Engineer: The target is a DUF2158 domain-containing protein from Methylobacteriaceae, possibly just one domain of it, and the binder is a nanobody.

Target sequence: MKSPGYTVEEVAAGQFVVRVGSEVAGYISEDGEHPGIWVNEDPNGRLMGRSATREQGAEFLAAWFGAKDET

Starting nanobody: EVQLVESGGGLVQPGRSLTLSCAASGFSVSSYVMGWYRQAPGKQRELVAAIGGEMTGYADSVKGRFTISRDNAKNSIYLQMNSLRPEDTALYYCALIALIYPGGTQVLRIYWGQGTQVTVSS

Where do they meet?

Analyst: Mainly along a target helix bearing F60, A63, W64 and A67, with further contacts on the strand around M48 and near the N-terminus. Numbering is sequential along each chain, without an antibody scheme. Every structure and change in binding here is a prediction, not a measurement.

Engineer: What happens with M55W in the nanobody's CDR2 and Y101I in CDR3?

Analyst: The variant ranks far worse than the start. Originally, M55 lies against target N40, M48, G49 and F60, and Y101 against target S3. No reliable pose emerges afterward. Tryptophan may be too bulky, but the two effects can't be separated.

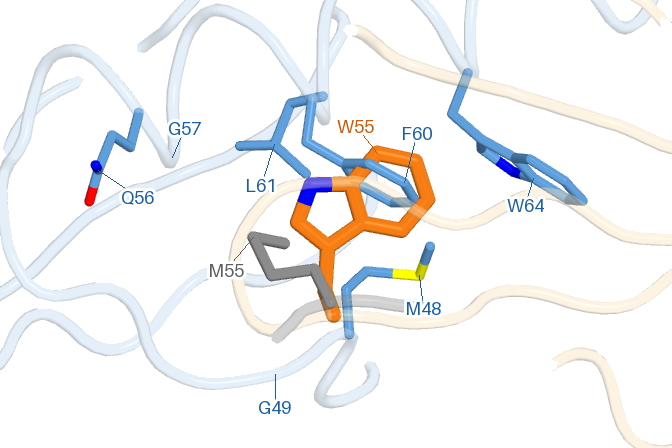
M55W overlaid on the earlier pose near target M48, G49 and F60, with the old side chain gray, the new one orange and target residues blue. Each close-up shows one of several predicted models, with close polar atoms joined by dashes; some don't hold up in repeat predictions, and the text doesn't count them.

Engineer: And G52I with G57W, both in CDR2?

Analyst: By the model, this is far less likely to bind than the start. Both glycines graze target F60, and binder G57 also brushes target M48 and W64. The variant can't be placed with confidence, so crowding is only a guess.

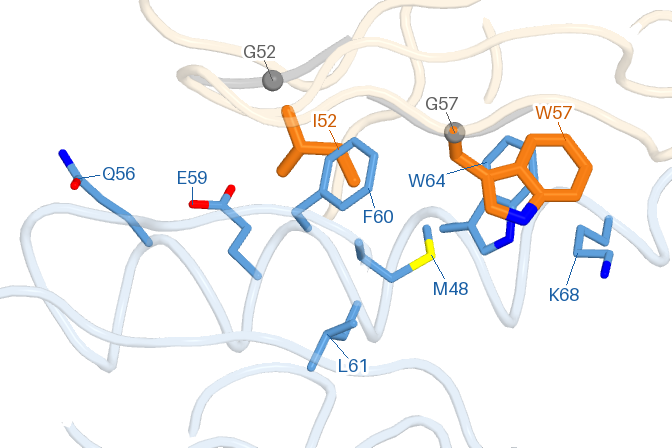
G57W and G52I overlaid on the earlier pose near target M48, E59, F60 and W64.

Engineer: How about G52A with M55R?

Analyst: It ranks far lower, so the start stays. The pose is again uncertain. Arginine puts a charge where methionine meets target F60, which may be costly, though alanine could contribute too.

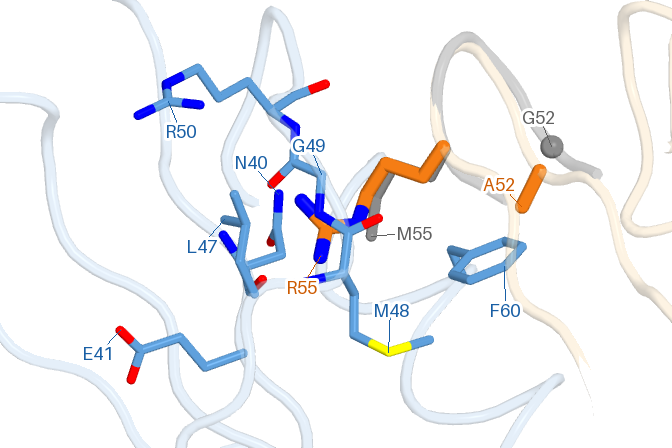
M55R and G52A overlaid on the earlier pose near target N40, M48, R50 and F60.

Engineer: What does G52Y do?

Analyst: It ranks higher and becomes the best design so far. Where glycine hardly reaches target F60, tyrosine rests against Q56, E59 and F60 and hydrogen-bonds to E59. Its ring plausibly fills vacant space while its hydroxyl suits the carboxylate. Binder T56 also gains a backbone hydrogen bond with target M48, although binder Y37 and L99 lose some packing.

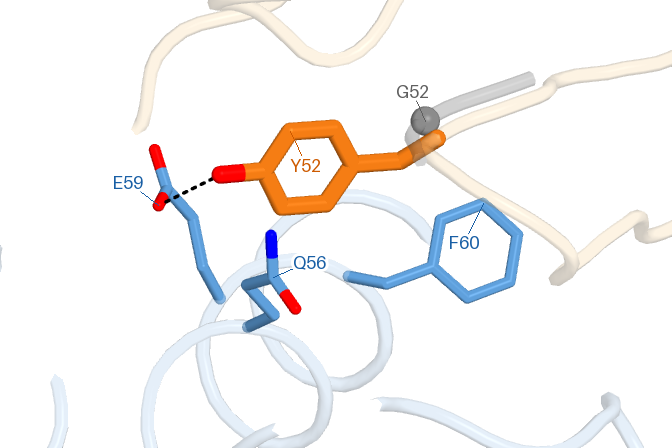
G52Y with target Q56, E59 and F60.

Engineer: With Y52 kept, what about M55S and A59I in CDR2?

Analyst: That pair ranks far worse. Methionine now spans target N40, M48, G49, S51, Q56, G57 and F60. Serine hydrogen-bonds to N40 and the R50 backbone but retains only the F60 packing, while I59 settles against target W64. The new bonds may not repay the lost nonpolar contact, though this variant isolates neither edit.

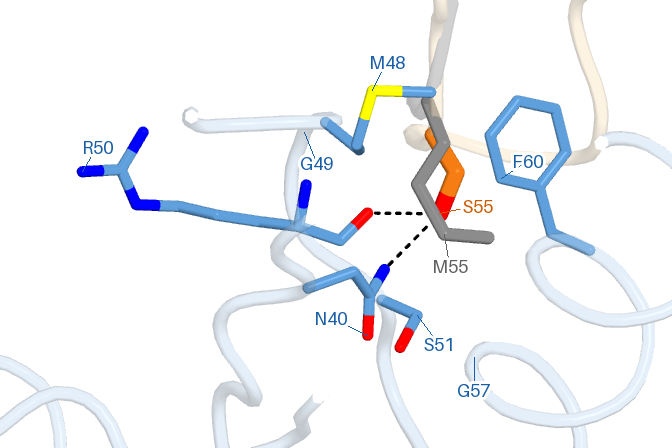
M55S with target N40, M48, R50 and F60.

Engineer: And I51L in CDR2 with L99N in CDR3?

Analyst: The ranking is about unchanged, and neither is kept. Position 51 skims target F60 either way. Position 99 trades packing against target G5 and A62 for a hydrogen bond to E59, perhaps an even exchange.

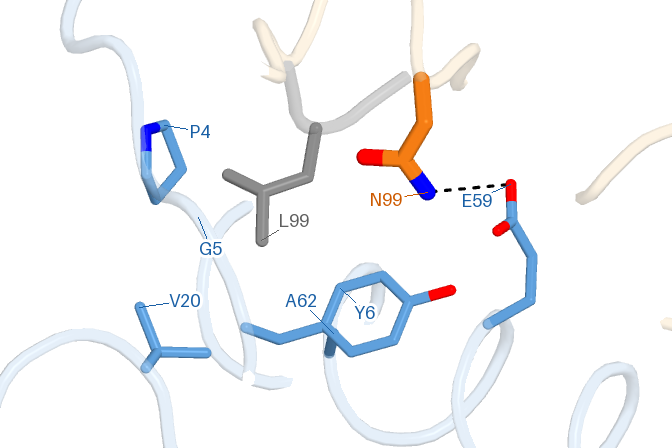
L99N with target G5, Y6, E59 and A62.

Engineer: What about E54D in CDR2?

Analyst: It ranks level with the best design so far. Both acidic side chains only brush target G49 and R50, so shortening probably sacrifices little.

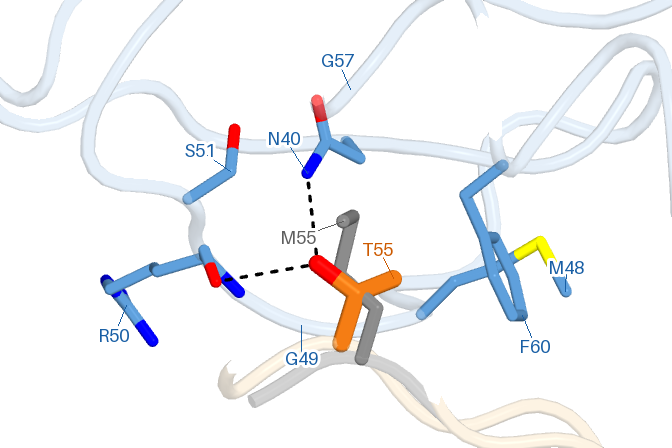
M55T with target N40, M48, R50 and F60.

Engineer: That leaves M55T with I97L in CDR3, which comes just before E54D in the series. How does that pair compare with the same Y52 design?

Analyst: It is expected to reduce affinity greatly. Position 97 contacts target A67 either way. Like serine, threonine hydrogen-bonds to target N40 and the R50 backbone and touches F60, but lacks methionine's reach. That suggests the same packing deficit, without clearing I97L. Neither this pair nor E54D is carried forward.

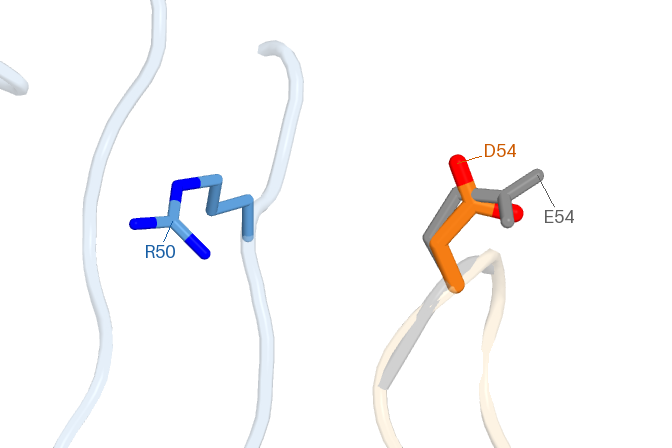
E54D with target R50.

Engineer: How does I100V in CDR3 fare?

Analyst: About the same, so isoleucine stays. It grazes target P4 and G5, and valine grazes those and S3. The missing methyl group seems to do little.

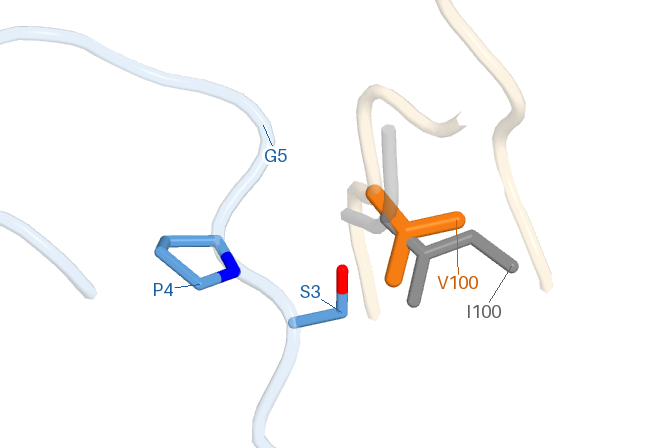
I100V with target S3, P4 and G5.

Engineer: What about Y52R?

Analyst: The model finds it about as likely to bind, and tyrosine stays. Arginine gives up packing against target Q56 but keeps F60 and forms a salt bridge with E59. A long stem with a positive tip can apparently stand in for the ring and hydroxyl.

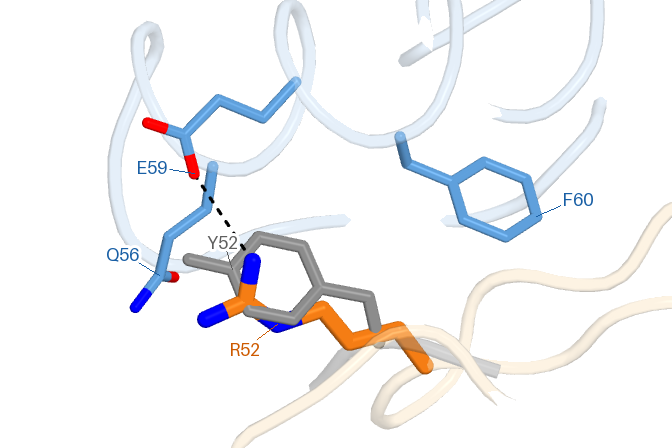
Y52R with target Q56, E59 and F60.

Engineer: And A59I alone?

Analyst: It ranks about equally and isn't kept. Either side chain makes only glancing contact with target W64. That points to M55S as the likely liability in the earlier pair.

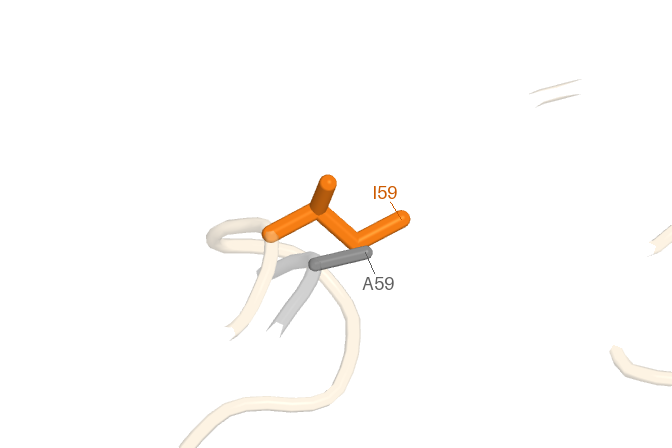
A59I, with no target residue close enough to draw.

Engineer: What does Y52H do?

Analyst: It ranks lower. Histidine still meets target Q56 and F60 and hydrogen-bonds to E59, but no longer packs against E59. The backbone bond from binder T56 to target M48 also disappears. A hydrogen bond to E59 seems insufficient, and the greater reach of tyrosine or arginine may matter.

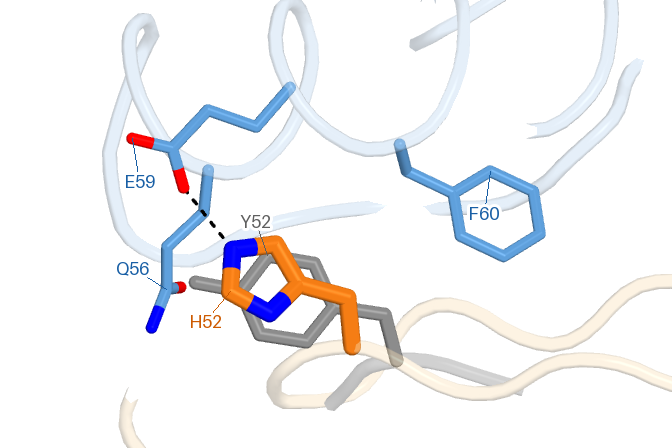
Y52H with target Q56, E59 and F60.

Engineer: How about Y58K in CDR2 with Y101R?

Analyst: No real change in affinity is expected, and neither is kept. Position 58 stays at the fringe of target W64. Arginine loses tyrosine's contacts with target S3 and G5, while binder Q106 gains a hydrogen bond to the target Y6 backbone. Those tyrosine contacts look dispensable.

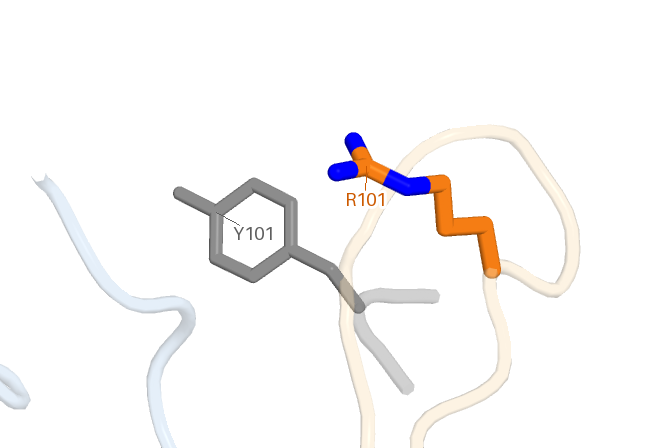
Y101R, with the old binder overlaid on the new pose and no target residue close enough to draw.

Engineer: And Y52F with M55L?

Analyst: This ranks worse than the best design so far. Phenylalanine keeps tyrosine's packing partners but has no hydroxyl for target E59. Leucine gains target R50 while losing M48, Q56 and G57, and binder T56 loses its backbone bond. The missing hydroxyl, leucine's branched shape or both could be responsible.

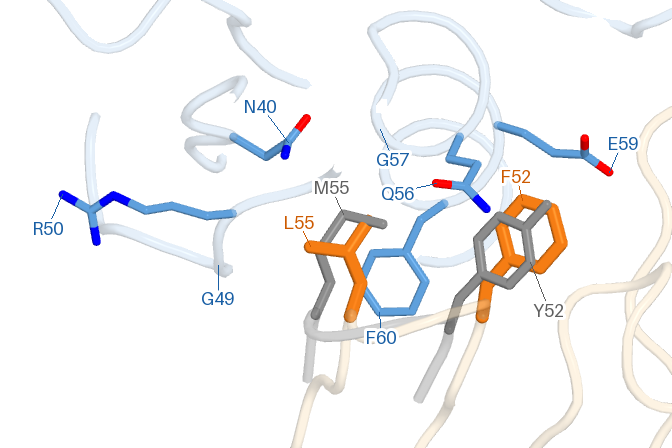
M55L and Y52F with target N40, R50, Q56, E59 and F60.

Engineer: What about Y101F?

Analyst: The rank holds steady, and tyrosine stays. Phenylalanine makes no persistent target contact, again suggesting that touching target S3 and G5 from here adds little.

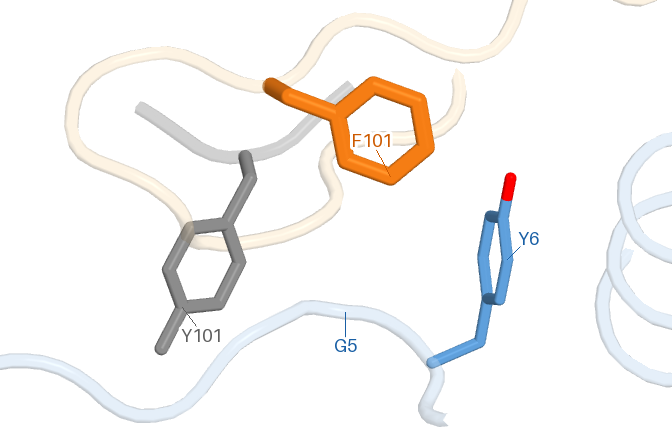
Y101F near target G5 and Y6, with the old binder overlaid on the new pose.

Engineer: How do Y52L and M55S fare together?

Analyst: By the model, the variant is much less likely to bind. Leucine lies against target Q56, E59 and F60 without the hydrogen bond. Serine again swaps most of methionine's packing for bonds to target N40 and R50. This fits the earlier serine result, though Y52L may add to the cost.

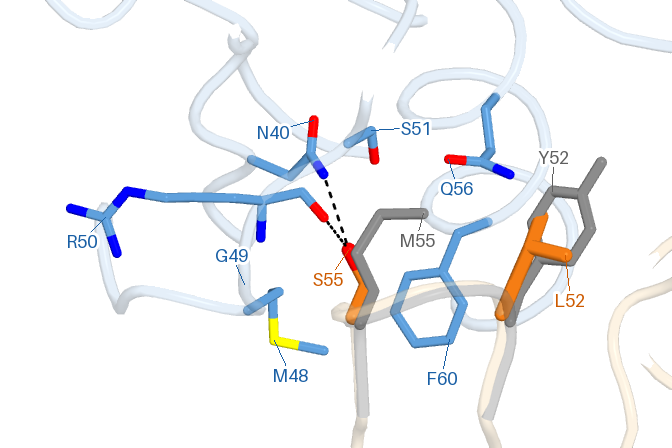
M55S and Y52L with target N40, R50, Q56 and F60.

Engineer: What about the nanobody's G57A with L99F?

Analyst: The pair is expected to enhance affinity, and both join Y52 in the best design so far. Alanine's methyl turns light contact with target M48, F60 and W64 into packing. Phenylalanine keeps leucine's contacts with target G5 and A62 and adds Y6, E59 and A63. Binder Q106 gains hydrogen bonds to the backbone of target G5 and Y6, while binder M55 and T56 lose their packing and hydrogen bond, respectively, with target M48. Both edits plausibly fill gaps, but neither can be credited alone.

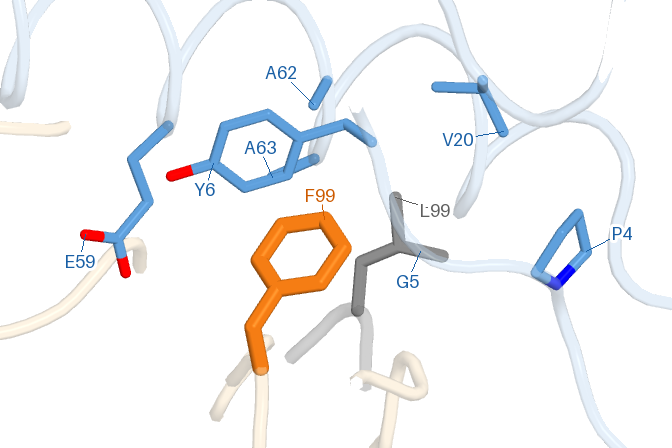
L99F with target G5, Y6, E59, A62 and A63.

Engineer: On that design, what does T105I in CDR3 do?

Analyst: It ranks about the same and isn't kept. Neither residue holds a steady contact with the target, so the added nonpolar surface probably has no partner.

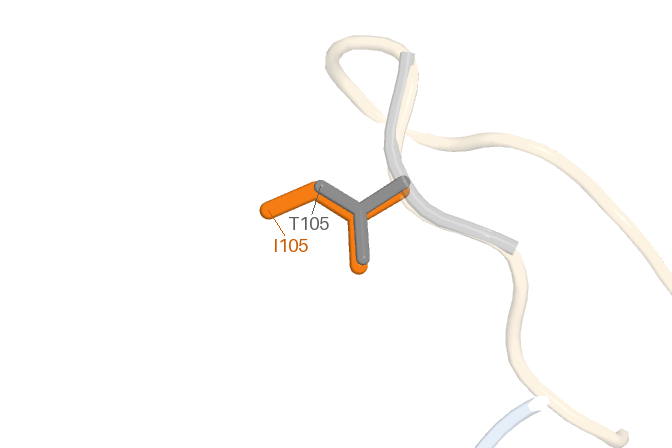
T105I, with no target residue close enough to draw.

Engineer: And I100V in this background?

Analyst: Predicted affinity is essentially unchanged, so isoleucine stays. Neither side chain engages the target consistently here.

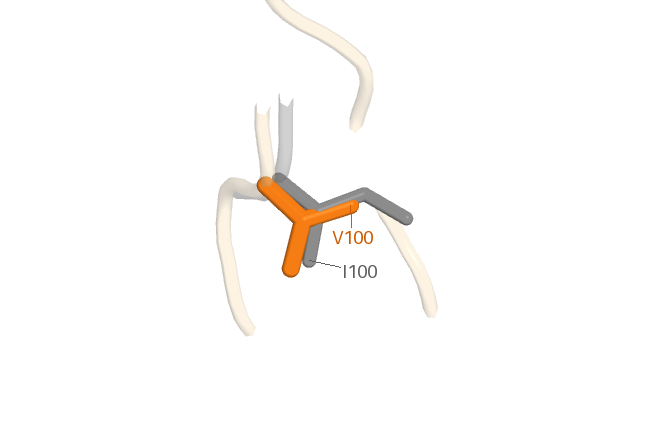
I100V, with no target residue close enough to draw.

Engineer: Which design ranks best overall?

Analyst: The one carrying G52Y, G57A and L99F. It ranks far better than the start, and its interface is predicted with confidence.

Its sequence: EVQLVESGGGLVQPGRSLTLSCAASGFSVSSYVMGWYRQAPGKQRELVAAIYGEMTAYADSVKGRFTISRDNAKNSIYLQMNSLRPEDTALYYCALIAFIYPGGTQVLRIYWGQGTQVTVSS

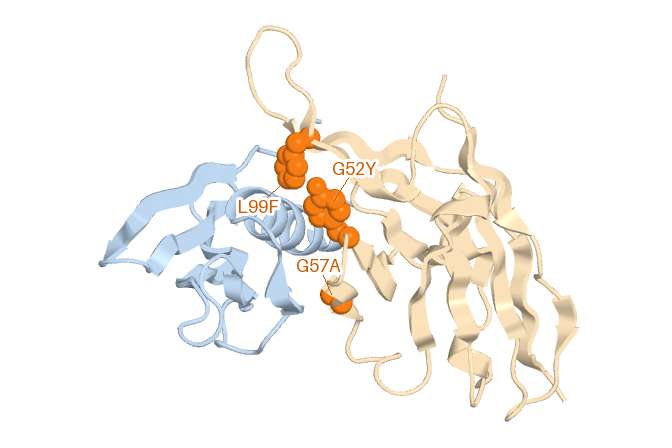
The whole final complex, with the target pale blue, the binder pale orange and side chains that differ from the start as orange spheres.

Engineer: What does this target want from a binder?

Analyst: The predictions favor close, largely nonpolar coverage of the target helix at F60, A63, W64 and A67, supplied by binder V33, Y37, L47, A50, I97, L108 and I110. In CDR2, they favor a long side chain at 52 that reaches both target F60 and E59, as tyrosine and arginine do, and flexible methionine at 55 to span strand and helix. They also favor small alanine at binder 57 together with phenylalanine at 99, which links the target's helix and N-terminal segment.

They argue against glycine or histidine at 52 and against replacing M55, particularly with a short polar residue, although every replacement there comes with a second edit. Tryptophan at 57 is suspect with the same caveat. The edits tried at binder 51, 54, 58, 59, 100, 101 and 105 appear to offer little.